The target was P2X purinoceptor 7-like from Aplocheiloidei, possibly a single domain of it: MPEAAAAETMEDRMAPVSEWCTCGHCSSLSPVENVCCRETPKVMNRCEQVGVYTCITDHPGFQLVALNPYVLQAVYGTYVQLFGEMPETMLNSRYRHLAYRNVVRWCWGYLGQHIRVVIPSCIVTRIRQEFPEDGLYRGFLPPLHF

The starting antibody Fv, with heavy (HC) and light (LC) chains each numbered sequentially, was: VH: QVQLQESGPGLVAPSQSLSITCTVSGFSLRSYIMNWVRQPPGKGLEWLGMINRFGLKSYNSALKSRLSISKDNSKSQVFLKMNSLHTDDTARYYCARNRGTSLLYWGQGTTLTVSS VL: DIVLTQSPASLSASVGETVTITCRASGNIGNDLAWYQQKQGKSPQLLVYSASNLADGVPSRFSGSGSGTQYSLKINSLQPEDFGSYYCQHLRYLYITFGGGTKLEIK

Here is the predicted structure of the unmutated complex.
Amino acid sequence: MPEAAAAETMEDRMAPVSEWCTCGHCSSLSPVENVCCRETPKVMNRCEQVGVYTCITDHPGFQLVALNPYVLQAVYGTYVQLFGEMPETMLNSRYRHLAYRNVVRWCWGYLGQHIRVVIPSCIVTRIRQEFPEDGLYRGFLPPLHF
Amino acid sequence: QVQLQESGPGLVAPSQSLSITCTVSGFSLRSYIMNWVRQPPGKGLEWLGMINRFGLKSYNSALKSRLSISKDNSKSQVFLKMNSLHTDDTARYYCARNRGTSLLYWGQGTTLTVSS
Amino acid sequence: DIVLTQSPASLSASVGETVTITCRASGNIGNDLAWYQQKQGKSPQLLVYSASNLADGVPSRFSGSGSGTQYSLKINSLQPEDFGSYYCQHLRYLYITFGGGTKLEIK
Repeated sequence: MPEAAAAETMEDRMAPVSEWCTCGHCSSLSPVENVCCRETPKVMNRCEQVGVYTCITDHPGFQLVALNPYVLQAVYGTYVQLFGEMPETMLNSRYRHLAYRNVVRWCWGYLGQHIRVVIPSCIVTRIRQEFPEDGLYRGFLPPLHF
Repeated sequence: QVQLQESGPGLVAPSQSLSITCTVSGFSLRSYIMNWVRQPPGKGLEWLGMINRFGLKSYNSALKSRLSISKDNSKSQVFLKMNSLHTDDTARYYCARNRGTSLLYWGQGTTLTVSS
Repeated sequence: DIVLTQSPASLSASVGETVTITCRASGNIGNDLAWYQQKQGKSPQLLVYSASNLADGVPSRFSGSGSGTQYSLKINSLQPEDFGSYYCQHLRYLYITFGGGTKLEIK
């Protein structure tokens, strides 16, 4: 079997979480999202600035940046000024999208509309825990505007 | 089925460079973190560095200026290079694979002697 | 930077005795501590991960405990095959640290 071809398949990125997670808070989501915060230099940089040695979700600022509904409401105001109102969606779906957008801005800064980053699965998991959906999750959606 | 095997030159003169290869089987290097650890004769374990699934590297700060870790996913090989060798670098060199934050699988190690 | 200090550096005990090896961290490590056994001439083998979880195939006479900065490996009813060296280990950020080791000699 050619190892190079097998190594680049989705199956290689679907190894059990216990094998690749070093932060303790990752979940298996999808091959694209199966990334630990400790494998992501921009996210690790935020952890290092304050001496957090486990997961970005333990960072003191994460609660504010990603999980605070008042911060997300204020961010939505700015979003509407730039892009108009989001399509009609459930409140938690709006909060999750804004939280993902906030985390990207926090760790990577402004990226332009054609540049996308992988948000670590520990971050996605924690945001979904805070803002759950009453139905099936549709997976990680690309940011609408970054 | 997971196997790790180190191979290296055995004997090297001071001031020269070391190159050691870890050949793995039973898993993909695209899916696991790999480490280098050494053990001088009669001494404890010393972590040298790692390369993660995506090629991010980290090194022992005391040795960082002399170390380079790389890999070739298609060949299932991880490489350790160390420059400016001196006799204190005499040790058994291991590669090891993470399971989470622990090192579950180890190679047998290869001995490097640095001697004139 | 976390420093792991193991004690004792060496220990002699008889078959059937119970021994305890300790590992002290210079700061809180959140139970993220592993223990390894290394028999002479062999590669290290994982015994305990996450402070208290036995790796697969490790006899139940081994147990890990501790929290915060203080951790212990306990070996009940020593067997002749338990002779060797023991190391604790922690991963912080992207850096692994080993303790200095404890050599266990069977009388």

All structures and binding changes here were computed, not measured.

The first variant paired HC S31N with HC G100S, and its predicted affinity fell. In the starting reference, HC Ser31 (CDR-H1) hydrogen-bonded to the backbone of target Asp12, and HC Gly100 (CDR-H3) made a backbone-to-backbone bond with target Ser18. The variant could not be placed reliably, so the fate of both bonds was unknown.

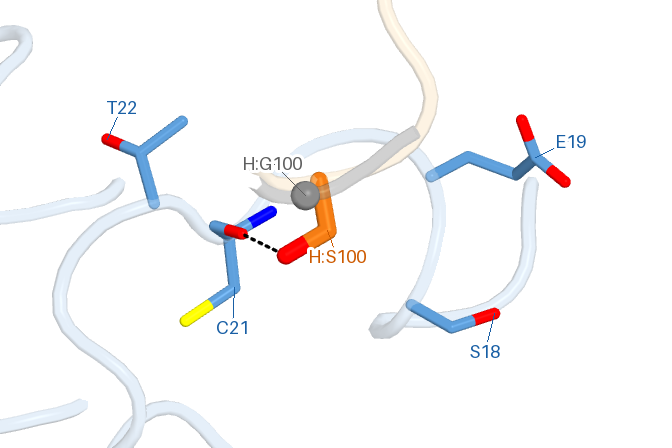
HC G100S near target Ser18 and Glu19, with the old side chain gray, the new one orange and target residues blue. The close-ups each come from a single predicted structure, whose polar contacts are dashed; only those that persist from model to model count as bonds in the text.

With HC S31W and G100I plus LC N28Y and Y93F, modelled affinity dropped sharply. LC Asn28 had bonded through its backbone to target Tyr53, while LC Tyr93 (CDR-L3) lay against target Met44, Val52 and Tyr53. No dependable complex emerged. Added bulk or the missing tyrosine hydroxyl may have contributed.

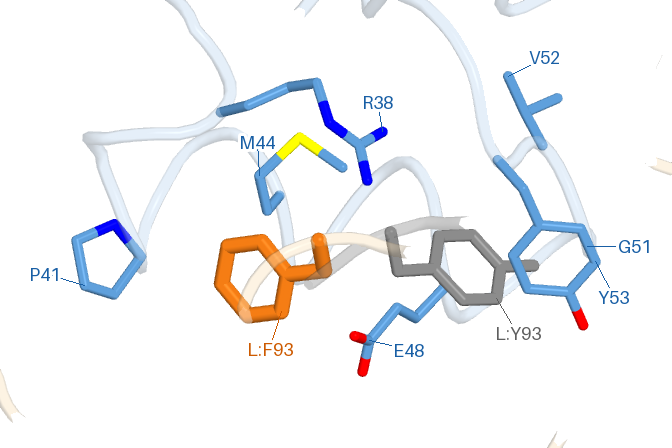
LC Y93F among target Met44, Val52 and Tyr53.

HC R99Y with LC L91S appeared highly detrimental to predicted binding. HC Arg99 had formed a salt bridge with target Glu19, which a neutral tyrosine cannot do, whereas LC Leu91 only grazed target Arg38. The lost charge was a plausible cause, though the binding geometry was uncertain.

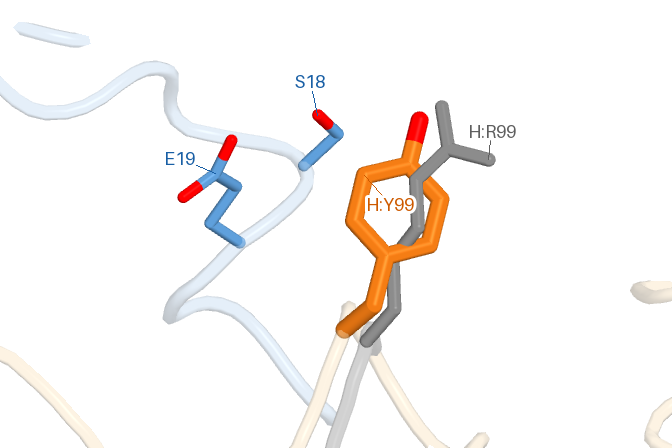
HC R99Y beside target Ser18 and Glu19.

HC R99S with LC R92I seemed to hurt predicted binding badly. This again removed the charge facing target Glu19, along with an LC arginine that rested on target Tyr53, and the variant found no clear position.

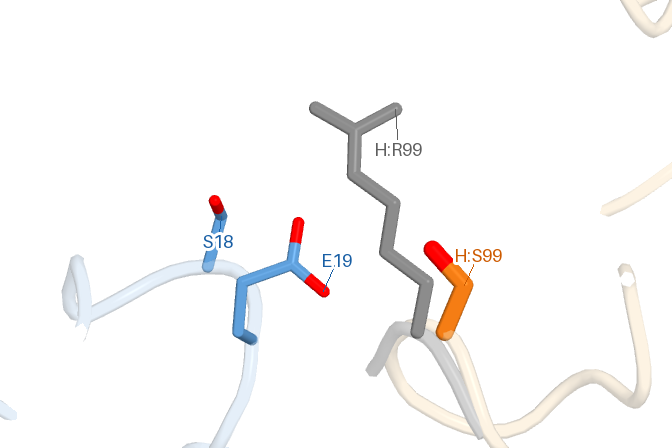
HC R99S beside target Ser18 and Glu19.

Predicted affinity was greatly reduced after HC R30N, F54Q and G100I with LC N28T. HC Phe54 (CDR-H2) had covered target Val35 and Glu39, and HC Arg30 had brushed target Asp12. Polar glutamine probably suited the valine less well, but with no trustworthy structure the four effects were inseparable.

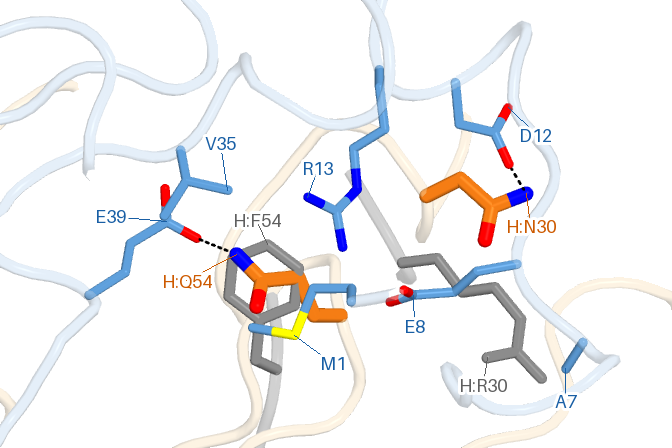
HC F54Q and R30N near target Asp12, Val35 and Glu39.

For HC T101S with LC L94Y, computed affinity rose, making this the reference. HC Thr101 had leaned on target Thr22, and the smaller serine hydrogen-bonded to that residue's backbone. In CDR-L3, tyrosine turned a glancing contact with target Met44 into real packing, as suits an aromatic ring beside methionine. LC Asp32 also gained a salt bridge to target Arg38, and LC Leu91 reached target Thr22.

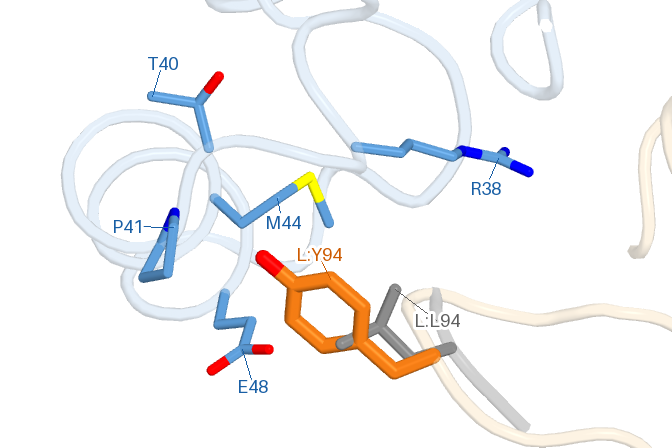
LC L94Y near target Arg38 and Met44.

HC Y32N and R99S with LC N28I and R92W appeared very damaging to predicted binding. The HC pair had both contacted target Glu19, and the LC pair target Tyr53, where LC Asn28 now made a side-chain hydrogen bond unavailable to isoleucine. Two separate patches were altered, and the complex was left unresolved.

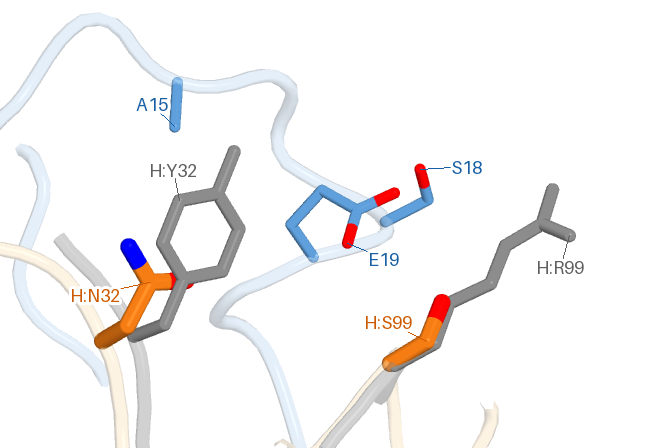
HC R99S and Y32N near target Ala15 and Glu19, with the variant laid onto the earlier design's pose.

HC S31T with HC L56Q seemed to weaken predicted binding severely. HC Ser31 had bonded to the target Asp12 backbone, and HC Leu56 (CDR-H2) had made a nonpolar contact with target Pro41. No reliable arrangement was found, and the old contacts did not explain so large a loss.

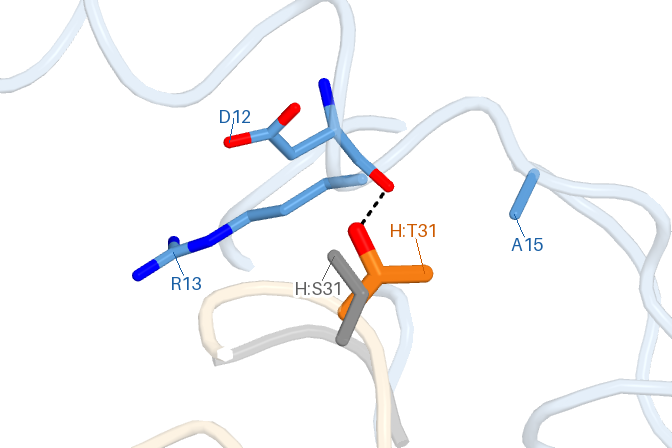
HC S31T near target Asp12 and Ala15.

Predicted affinity improved after HC S31T and Y32V with LC D32T and I96W, and all four were kept. HC Thr31, offering both a methyl and a hydroxyl, gave up the backbone bond, settled against target Asp12 and Ala15, and hydrogen-bonded to target Glu19. HC Val32 still touched that glutamate, and HC Asn98 bonded to its backbone, while the salt bridges from HC Arg97 and Arg99 disappeared. LC Thr32 exchanged the bridge to target Arg38 for contact with target Thr54, and LC Trp96 just reached target Thr22. The different result with S31T suggested that its partners mattered.

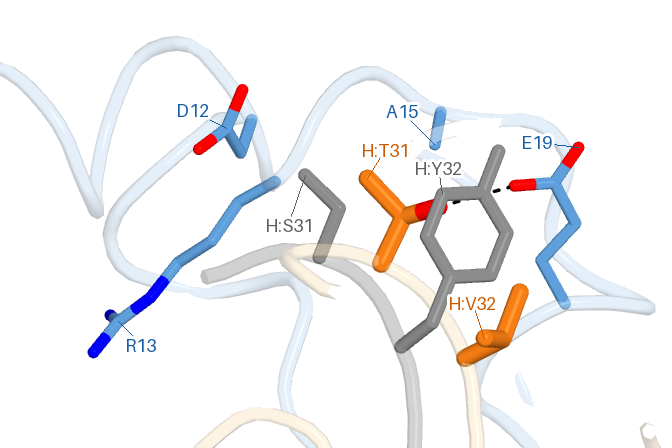
HC S31T and Y32V near target Asp12, Ala15 and Glu19.

With HC R30K, V32A and R53K plus LC Y93I, modelled affinity fell steeply. HC Arg53 (CDR-H2) had lain against target Trp20, bonded to the target Asn34 backbone and paired with target Glu39. Lysine keeps the charge but lacks arginine's flat, multi-donor tip. Isoleucine likewise could hardly span the LC Tyr93 site, which now included target Cys47 and Glu48. Without a credible complex, both explanations remained inferences.

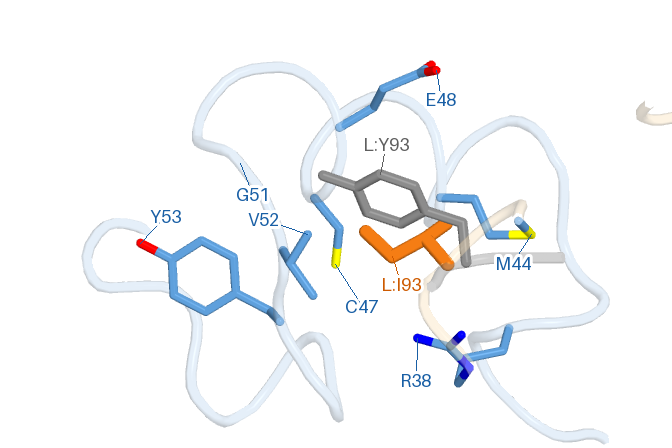
LC Y93I among target Met44, Cys47, Glu48 and Tyr53.

HC T31K with HC G100F appeared detrimental to predicted binding. Lysine still touched target Asp12 and Ala15, but the hydrogen bond to target Glu19 vanished, as did that residue's contact with HC Val32. Phenylalanine kept the backbone bond to target Ser18 and added packing there. Neither this nor a restored salt bridge from HC Arg97 to target Glu19 seemed to compensate.

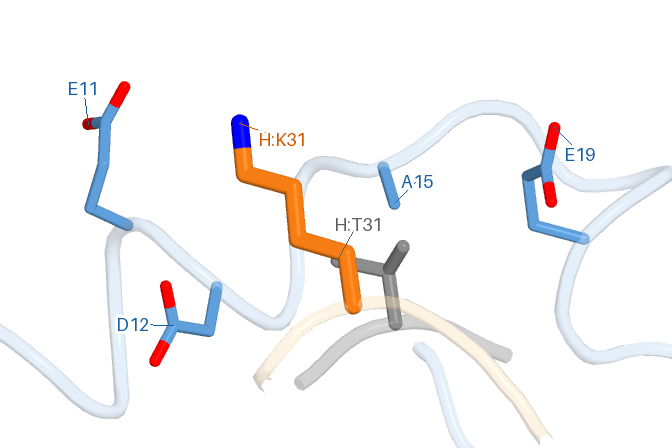
HC T31K near target Asp12, Ala15 and Glu19.

HC R53N, F54M and L56E with LC Y93M seemed to hurt predicted binding greatly. These replacements removed two aromatic rings and the charge paired with target Glu39, and put an acid where leucine had met target Pro41. Repulsion from target Glu39 was conceivable, but the variant's placement was too uncertain to tell.

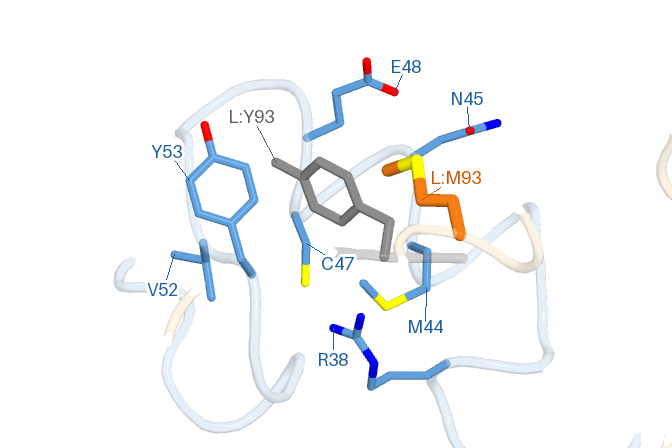
LC Y93M among target Met44, Cys47 and Tyr53.

Computed affinity improved after HC L56Q with LC I29L, R92G and Y95L, giving a new reference. HC Gln56 traded contact with target Pro41 for a hydrogen bond to the target Glu39 backbone, so glutamine could work here in this setting. LC Gly92 gave up arginine's contact with target Tyr53 and bonded through its backbone to target Arg38, perhaps aided by flexibility and the removal of a like charge. LC Leu29 only skimmed target Thr54, and LC position 95 stayed clear of the target.

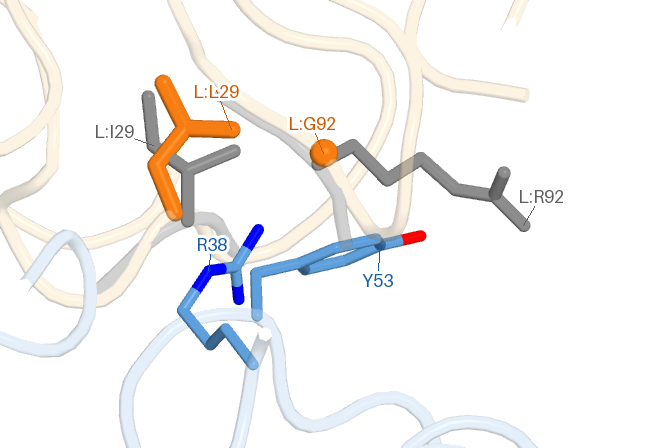
LC R92G and I29L near target Arg38 and Tyr53.

For HC G55D with LC Y94N, predicted affinity rose, and both were carried forward. Asparagine preserved tyrosine's contact with target Met44 and added a hydrogen bond to the target Arg38 backbone, so a ring was apparently unnecessary. LC Trp96 closed on target Thr22, while LC Leu91 left target Arg38. HC position 55 made no lasting contact before or after, making the asparagine the likelier contributor.

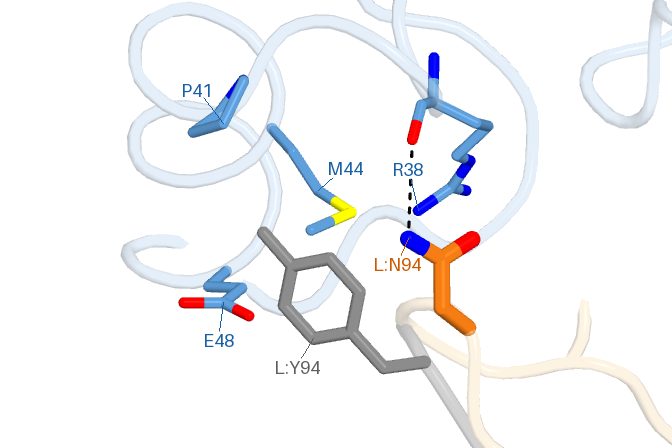
LC Y94N near target Arg38 and Met44.

HC G100L with LC L91Q appeared strongly detrimental to predicted binding. HC Leu100 kept the backbone bond to target Ser18 and packed there, but LC Gln91 barely reached target Thr22, which leucine had covered. As in the HC Phe100 variant, HC Arg97 regained target Glu19 while HC Thr31 and Val32 lost their hold on it. This hinted that bulk at HC position 100 shifted the nearby loops.

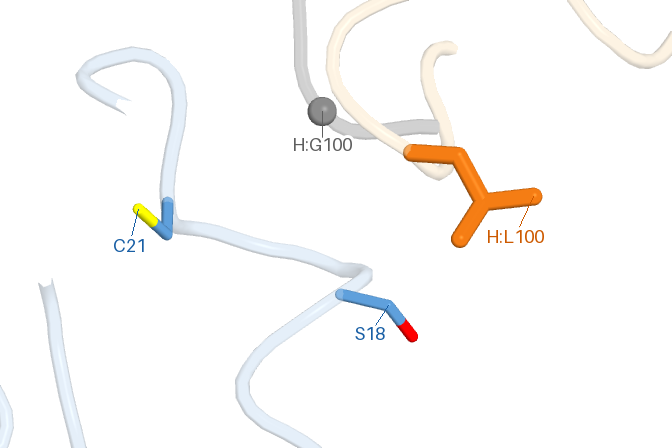
HC G100L beside target Ser18 and Cys21.

The best design was the variant that introduced HC G55D and LC Y94N, with a confidently modelled interface and far stronger predicted binding than the start: VH: QVQLQESGPGLVAPSQSLSITCTVSGFSLRTVIMNWVRQPPGKGLEWLGMINRFDQKSYNSALKSRLSISKDNSKSQVFLKMNSLHTDDTARYYCARNRGSSLLYWGQGTTLTVSS VL: DIVLTQSPASLSASVGETVTITCRASGNLGNTLAWYQQKQGKSPQLLVYSASNLADGVPSRFSGSGSGTQYSLKINSLQPEDFGSYYCQHLGYNLWTFGGGTKLEIK

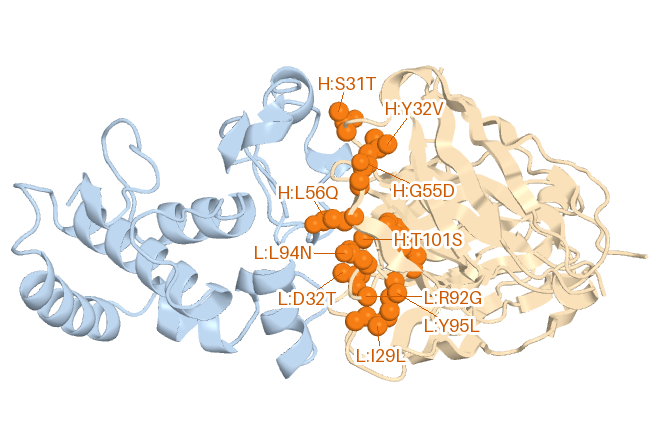
The final complex, with the target pale blue, the binder pale orange and side chains that differ from the start as orange spheres.

Because replacements always came in groups, the preferences at individual positions remained inferences. The predictions favored keeping HC Arg53 and Phe54 over target Trp20, Val35 and Glu39, and LC Tyr93 across target Met44, Cys47, Glu48, Val52 and Tyr53. Every variant altering one of them fared much worse. They also favored neutral hydrogen-bond donors: HC Thr31 for the target Glu19 side chain, and HC Asn98, HC Gln56 and LC Asn94 for the backbones of target Glu19, Glu39 and Arg38, respectively. Nonpolar LC Leu91 and Trp96 suited target Thr22.

The predictions disfavored any side chain tried in place of HC Gly100, and long or bulky ones at HC position 31. Replacing HC Arg99 also went badly, although only while it still bridged to target Glu19. Extra salt bridges were no guarantee of gain: around that glutamate, the predictions favored close packing and neutral hydrogen bonds.